Researcher: The target is a demethoxyubiquinone hydroxylase family protein from Gammaproteobacteria, possibly one domain of it.

Target sequence: MDQNKELRIMHACERGAVGVYRGHKCVARYFFRSKLNQIDSMRDHESGHATIFENLLENRNGRLCYGHQLFFWGGLFYGVFVGFMGLRAIGVSTYTIENIVDNEFNIALEKLKNDPELYSQIKKVQLEEQEHKKAGEELAGSRLMFTGLIQRFAKIGAYTAKYMASIL

Starting minibinder, 81 residues: NLREEAMRKASRVVELAGDDGGDDDKVDLSDIAEAFRFLFFLIAIAADDDDDDDDDDRIRQLMRRAAKLFRRIGRKLARQQ

Predicted structure:
């Protein structure tokens, strides 16, 4: 397993997630002000995760993904779009993305059983993402007209970000 | 300043795109282009101020019109599925 490549991908995706929640905030402060603290908390968690991966890469003499700042901007655009679809759409998007991320972390953790320190750091991040998945499920609530569309965009966005990070 | 210029451009885009009387069943390039113009406006606002002190009624009205635009686009995209 190329651990530095996996960490670069994880870092770039966390930068994208920070952008997503920032985009949600841009809309939420006009339409869903009671949820601003929750959105800011999730954003702060993703920013902390990006820092964890940056520090891990620095300690391992690994490089960051080229153009990693563009992942934040892509997330921002996506986050605004979803935010305008409504609070339940934010929930569907968050759940869908975090479900993918959770599965990717399960795969990574199976490969890290022989590296307890890295395993512990990745597991810590996964547990917070699982909290975000639960929060997204609660926000999604009942049926939403845009559920299938949001799920598709969330999947396309997540896998596109992972692929781009794998080659940069 | 940058915020005021962004607001003037966004108001114009919303007015040009926000002819809401029409029932558009297809997403066309005009809808997409206006969505991108409005997204650039939001980025300018977000870059200018991370904490909100924006109780400006003009911004709130623009956000409501933008929400209608993006929901129309979403509805059309969902139907094209």
């Amino acid at each position: 397993m190329d651990q530095n490549k996996e960490l670069r991908i994880m870092h770039a995706c966390e930068r994208g997630a920070v952008g997503v929640y920032r985009g949600h905030k841009c809309v939420a402060r006009y339409f869903f002000r009671s949820k601003l603290n929750q959105i800011d908390s999730m954003r702060d968690h993703e920013s902390g995760h990006a820092t964890i991966f940056e520090n891990l890469l620095e300690n391992r003499n690994g490089r960051l993904c080229y153009g990693h700042q563009l992942f934040f901007w892509g997330g921002l655009f996506y986050g605004v779009f979803v935010g305008f679809m409504g609070l339940r759409a934010i929930g569907v998007s968050t759940y869908t993305i975090e479900n993918i991320v959770d599965n990717e972390f399960n795969i990574a953790l199976e490969k890290l059983k022989n590296d307890p320190e890295l395993y512990s750091q990745i597991k810590k991040v996964q547990l917070e993402e699982q909290e975000h998945k639960k929060a997204g499920e609660e926000l999604a609530g009942s049926r939403l007209m845009f559920t299938g569309l949001i799920q598709r965009f969330a999947k396309i966005g997540a896998y596109t970000a992972k692929y781009m990070a794998s080659i940069l | 300043n940058l915020r005021e210029e962004a607001m003037r451009k966004a108001s114009r885009v919303v007015e040009l795109a926000g002819d809401d009387g029409g029932d558009d069943d297809k997403v066309d390039l005009s809808d997409i282009a206006e969505a991108f113009r409005f997204l650039f406006f939001l980025i300018a606002i977000a870059a200018d101020d991370d904490d909100d002190d924006d109780d400006d009624d003009r911004i709130r009205q623009l956000m409501r019109r933008a929400a209608k635009l993006f929901r129309r686009i979403g509805r059309k995209l969902a139907r094209q599925q």

What is the site like?

Modeller: It is largely helical, with hydrophobic target residues such as F31, F77, F81 and F84 alongside basic ones such as R22, K25 and R29. Every structure and outcome here is computed, with nothing measured in an assay.

Researcher: The first step changes binder helix 3: R to D at position 58, M to F at 63 and F to L at 70. What happens?

Modeller: The variant underperforms in silico, so the start remains the working design. Binder M63 lies against target Y30, F31 and F84, and binder F70 against target F81 and F84, while R58 has no steady partner. The variant cannot be placed reliably, so its contacts and the mutation responsible are unknown.

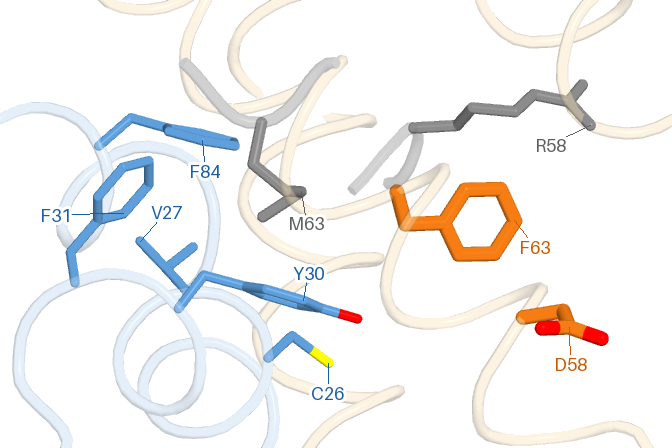
M to F at 63 and R to D at 58, overlaid on the earlier pose near target Y30, F31 and F84, with old side chains gray, new ones orange and target residues blue. Dashes in these pictures mark polar contacts in a single prediction; the text follows the consensus of the predictions, so the two can differ.

Researcher: What about A to L at position 46, in helix 2?

Modeller: That is predicted to improve binding, and it joins the working design. The alanine's backbone hydrogen bond to target R22 goes, but leucine keeps the contact with target C26, and binder D49 gains a salt bridge to target R29. The larger side chain may fit better against C26.

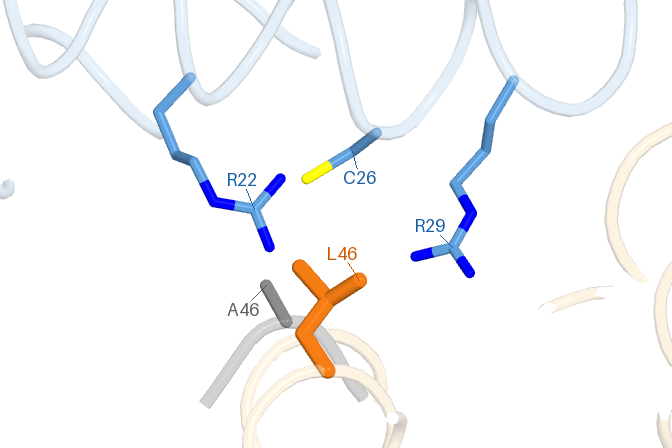
A to L at 46, near target R22, C26 and R29.

Researcher: And F to L at position 70, R to Q at 71 and G to V at 74, all in helix 3?

Modeller: Together they are expected to hurt, and are dropped. Valine reaches target F81, M85 and F146, and glutamine keeps the hydrogen bond to the target F84 backbone. However, leucine loses target F81, and helix 2 sheds some contacts, which may outweigh the gains.

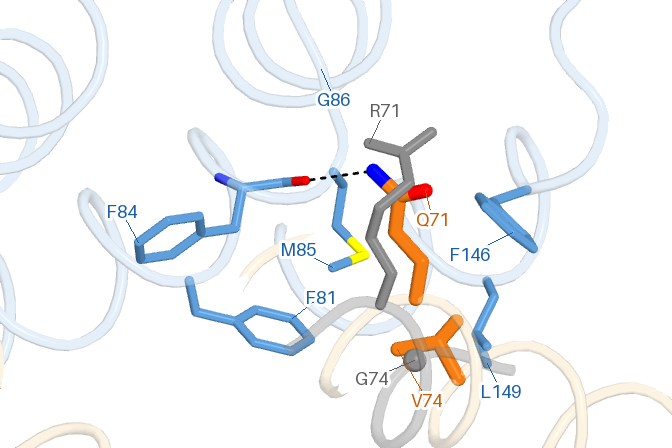
G to V at 74 and R to Q at 71, near target F81, F84, M85 and F146.

Researcher: How about D to A at loop position 49, with A to R at 67 and G to V at 74 in helix 3?

Modeller: Predicted binding is essentially unchanged, so the working design stays. Position 49 loses its salt bridge to target R29, arginine touches target F31 and F84 as alanine does, and valine adds hydrophobic contact. Gains and losses might cancel.

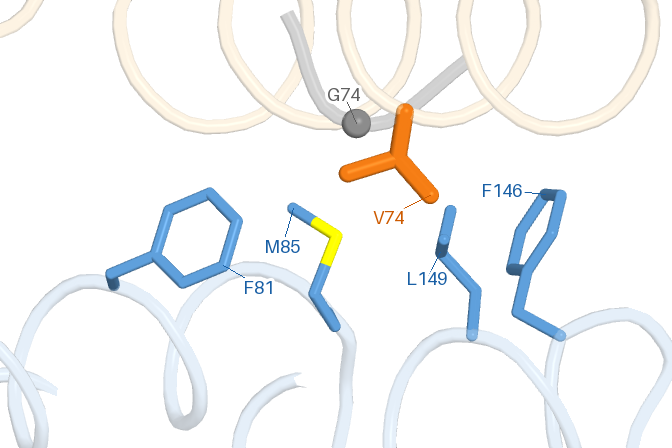
G to V at 74, near target F81, M85, F146 and L149.

Researcher: What of G to E at position 18 in helix 1, with K to V at 26 and D to V at 54 in loops?

Modeller: This outperforms the working design in silico, and all three carry forward. The contacts hardly explain why. Binder positions 18 and 26 have no steady target contact before or after, and 54 goes from none to merely grazing target R29, Y30 and R33.

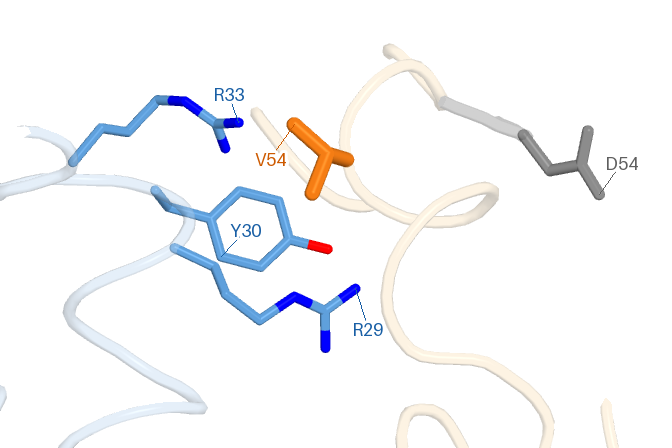
D to V at 54 near target R29, Y30 and R33, with the old binder overlaid on the new pose.

Researcher: Next is D to P at loop position 51, with I to F at 59 and M to F at 63 in helix 3.

Modeller: These are expected to reduce affinity sharply, and none is kept. In the working design, D51 brushes target R29, I59 meets target Y30, and M63 nestles among target V27, Y30, F31 and F84. The variant has no trustworthy pose. Rigid rings may crowd that surface, or proline may distort the loop.

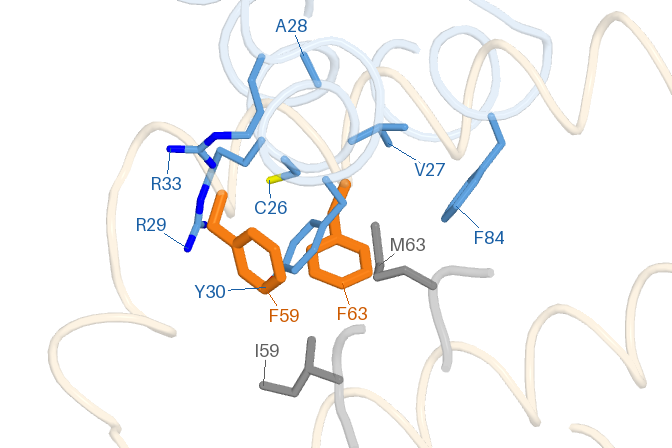
M to F at 63 and I to F at 59, overlaid on the earlier pose near target V27, Y30 and F84.

Researcher: And D to I at position 51, with I to F at 59?

Modeller: That pair is predicted to impair binding severely, again without a reliable pose, and is discarded. So neither proline nor a mutation at 63 is needed for a large loss. Removing the acid near target R29 or adding bulk against target Y30 could each be responsible.

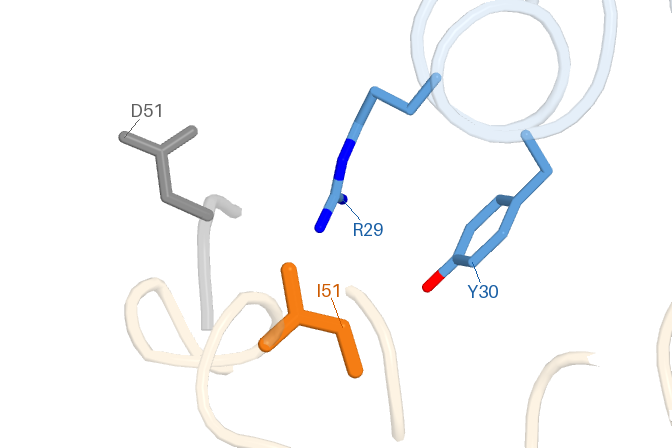
D to I at 51, overlaid on the earlier pose near target R29 and Y30.

Researcher: What about F to L at position 70, with Q to L at 81, the binder's C-terminus?

Modeller: It underperforms in silico and is set aside. Binder L81 keeps the contact with target L149 and adds packing and a backbone hydrogen bond with target R152. But binder L70 loses target F81, and binder F38 loses target F84, suggesting that terminal gains cannot offset thinner aromatic packing.

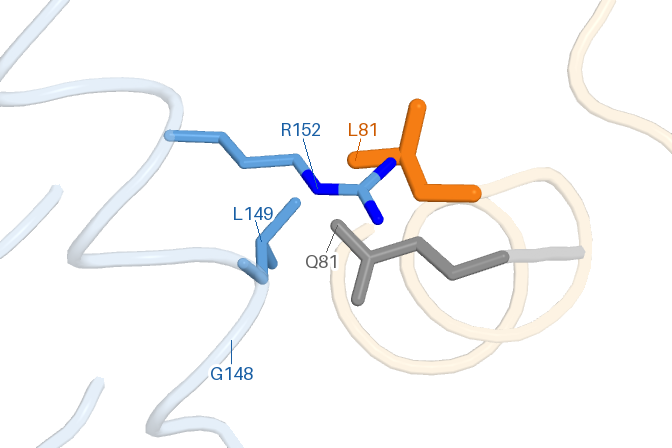
Q to L at 81, near target G148, L149 and R152.

Researcher: How about L to I at position 39 in helix 2, with A to R at 67?

Modeller: This step is expected to enhance affinity greatly, and both mutations enter the working design. Position 39 still contacts target F77 and V80, position 67 still contacts target F31 and F84, and binder I43 regains a contact with target W73. Isoleucine's branching may fit more snugly, and arginine can lay its long, positively charged side chain against aromatic rings, but this step cannot separate their contributions.

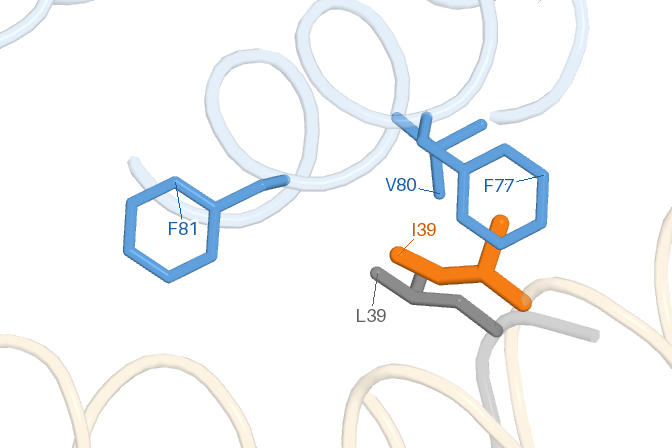
L to I at 39, near target F77, V80 and F81.

Researcher: Then F to L at position 70, with G to V at 74?

Modeller: They are expected to hurt badly, and are left out. Valine again reaches target F81, M85 and F146, but leucine loses target F81, binder L77 loses target F153, and binder D49 loses a salt bridge, by now with target K25. Every variant with L70 underperforms, which suggests the ring matters, though that mutation never appears alone.

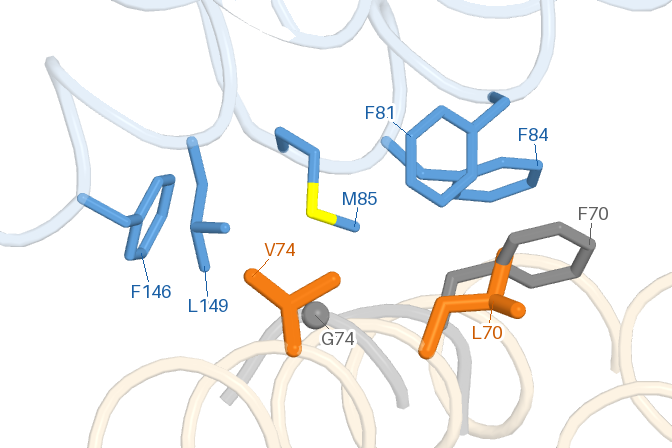
G to V at 74 and F to L at 70, near target F81, F84, M85 and F146.

Researcher: What does R to I at position 67 do alone?

Modeller: It is predicted to impair binding greatly, so arginine stays. Isoleucine retains target F84 but loses target F31. Since even alanine touches both, the trouble may lie in isoleucine's branched shape or the missing charge, beyond simple reach.

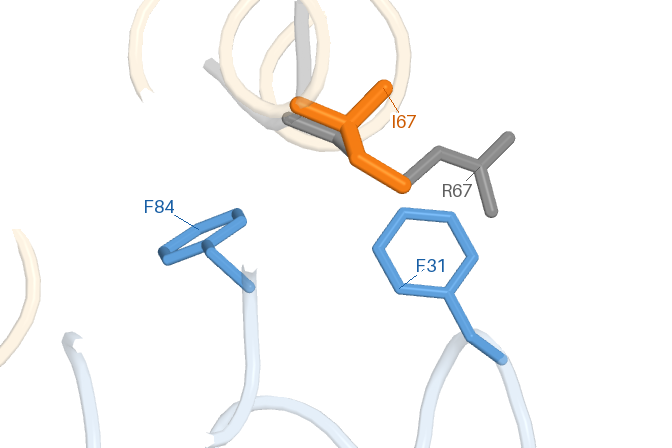
R to I at 67, near target F31 and F84.

Researcher: And I to L at position 39, with A to V at loop position 47?

Modeller: The pair is expected to reduce affinity, and is not adopted. Where alanine only grazes target R22, valine makes a backbone hydrogen bond to it and touches target W73. Leucine keeps the same partners, yet binder F38 and I43 lose target F84 and W73 respectively. That fits a preference for isoleucine at 39, though valine may share the blame.

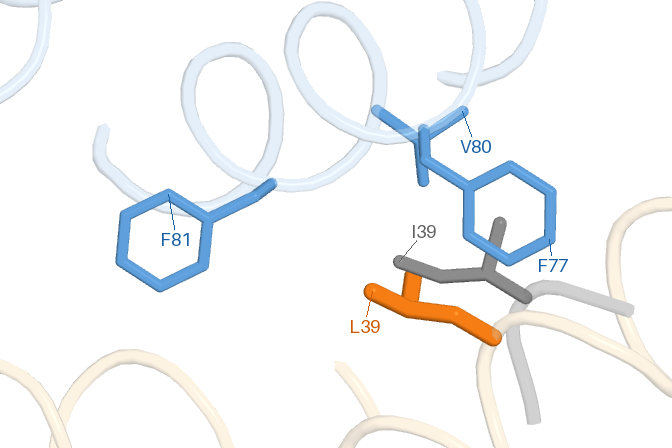
I to L at 39, near target F77, V80 and F81.

Researcher: What about R to Q at position 71 by itself?

Modeller: It performs about equally in silico, and R71 remains. Glutamine gives up the packing against target M85 but still hydrogen-bonds to the target F84 backbone, so the charge seems dispensable.

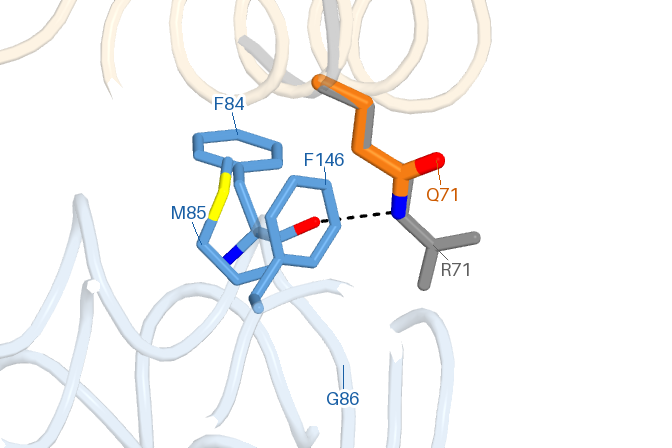
R to Q at 71, near target F84, M85 and G86.

Researcher: And Q to R at position 61, in helix 3?

Modeller: It is expected to make little difference, and is not carried forward. Neither side chain steadily contacts the target, although binder V54 now rests against target Y30.

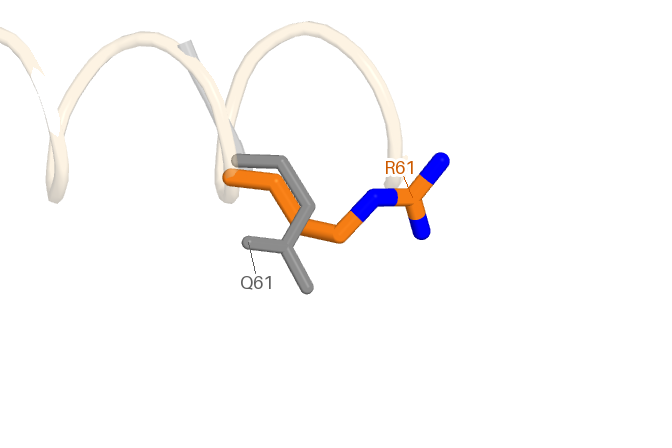
Q to R at 61, with no target residue close enough to draw.

Researcher: How about L to G at position 46 in helix 2, with R to Q at 67 and L to G at 77 in helix 3?

Modeller: That combination underperforms in silico and is dropped. Glutamine keeps target F31 and F84 and adds a hydrogen bond to the F84 backbone. But binder G46 loses target C26, and binder G77 loses target F153 and only skims L149. Glycine removes packing surface and can loosen helices, plausibly outweighing new polar contacts from the acidic loop.

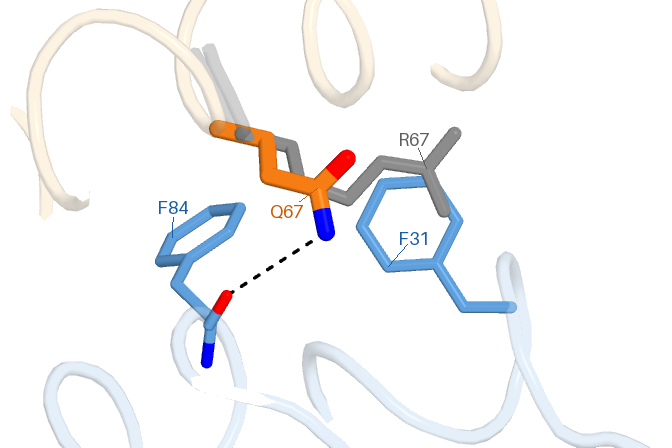
R to Q at 67, near target F31 and F84.

Researcher: Which design comes out best overall?

Modeller: The working design with E18, V26, I39, L46, V54 and R67, which far outperforms the start in silico and has a confidently predicted interface.

Its sequence: NLREEAMRKASRVVELAEDDGGDDDVVDLSDIAEAFRFIFFLIAILADDDDDDVDDDRIRQLMRRARKLFRRIGRKLARQQ

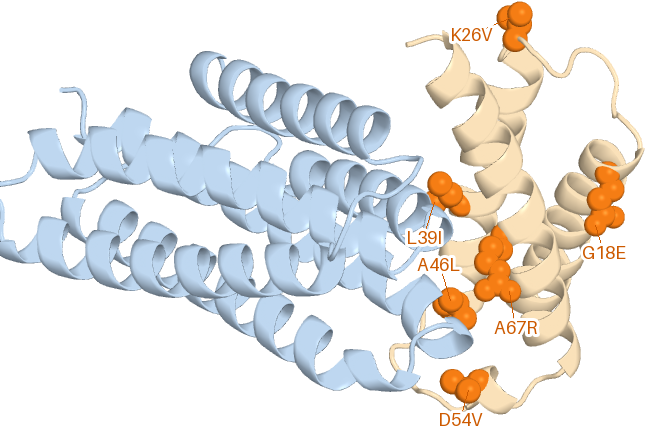
The whole final complex, with the target pale blue, the binder pale orange and side chains that differ from the start as orange spheres.

Researcher: So what does this target want from a binder?

Modeller: The predictions favor two helices covering its hydrophobic face. On helix 2, that means aliphatic side chains: I39 against target F77 and V80, I43 against target W73, L76 and F77, and L46 against target C26. On helix 3, they favor I59 and flexible M63 by target Y30, arginine at 67 against target F31 and F84, aromatic F70 against target F81 and F84, and L77 against target L149 and F153. Either arginine or glutamine supplies the hydrogen bond at 71, while binder D49 and D51 complement target K25 and R29.

The predictions argue most directly against isoleucine at 67. From combined mutations only, they also disfavor leucine at 70, phenylalanine at 59 or 63, replacing D51, and glycine at 46 or 77. Added contacts, such as those of valine at 74, do not guarantee better predicted binding.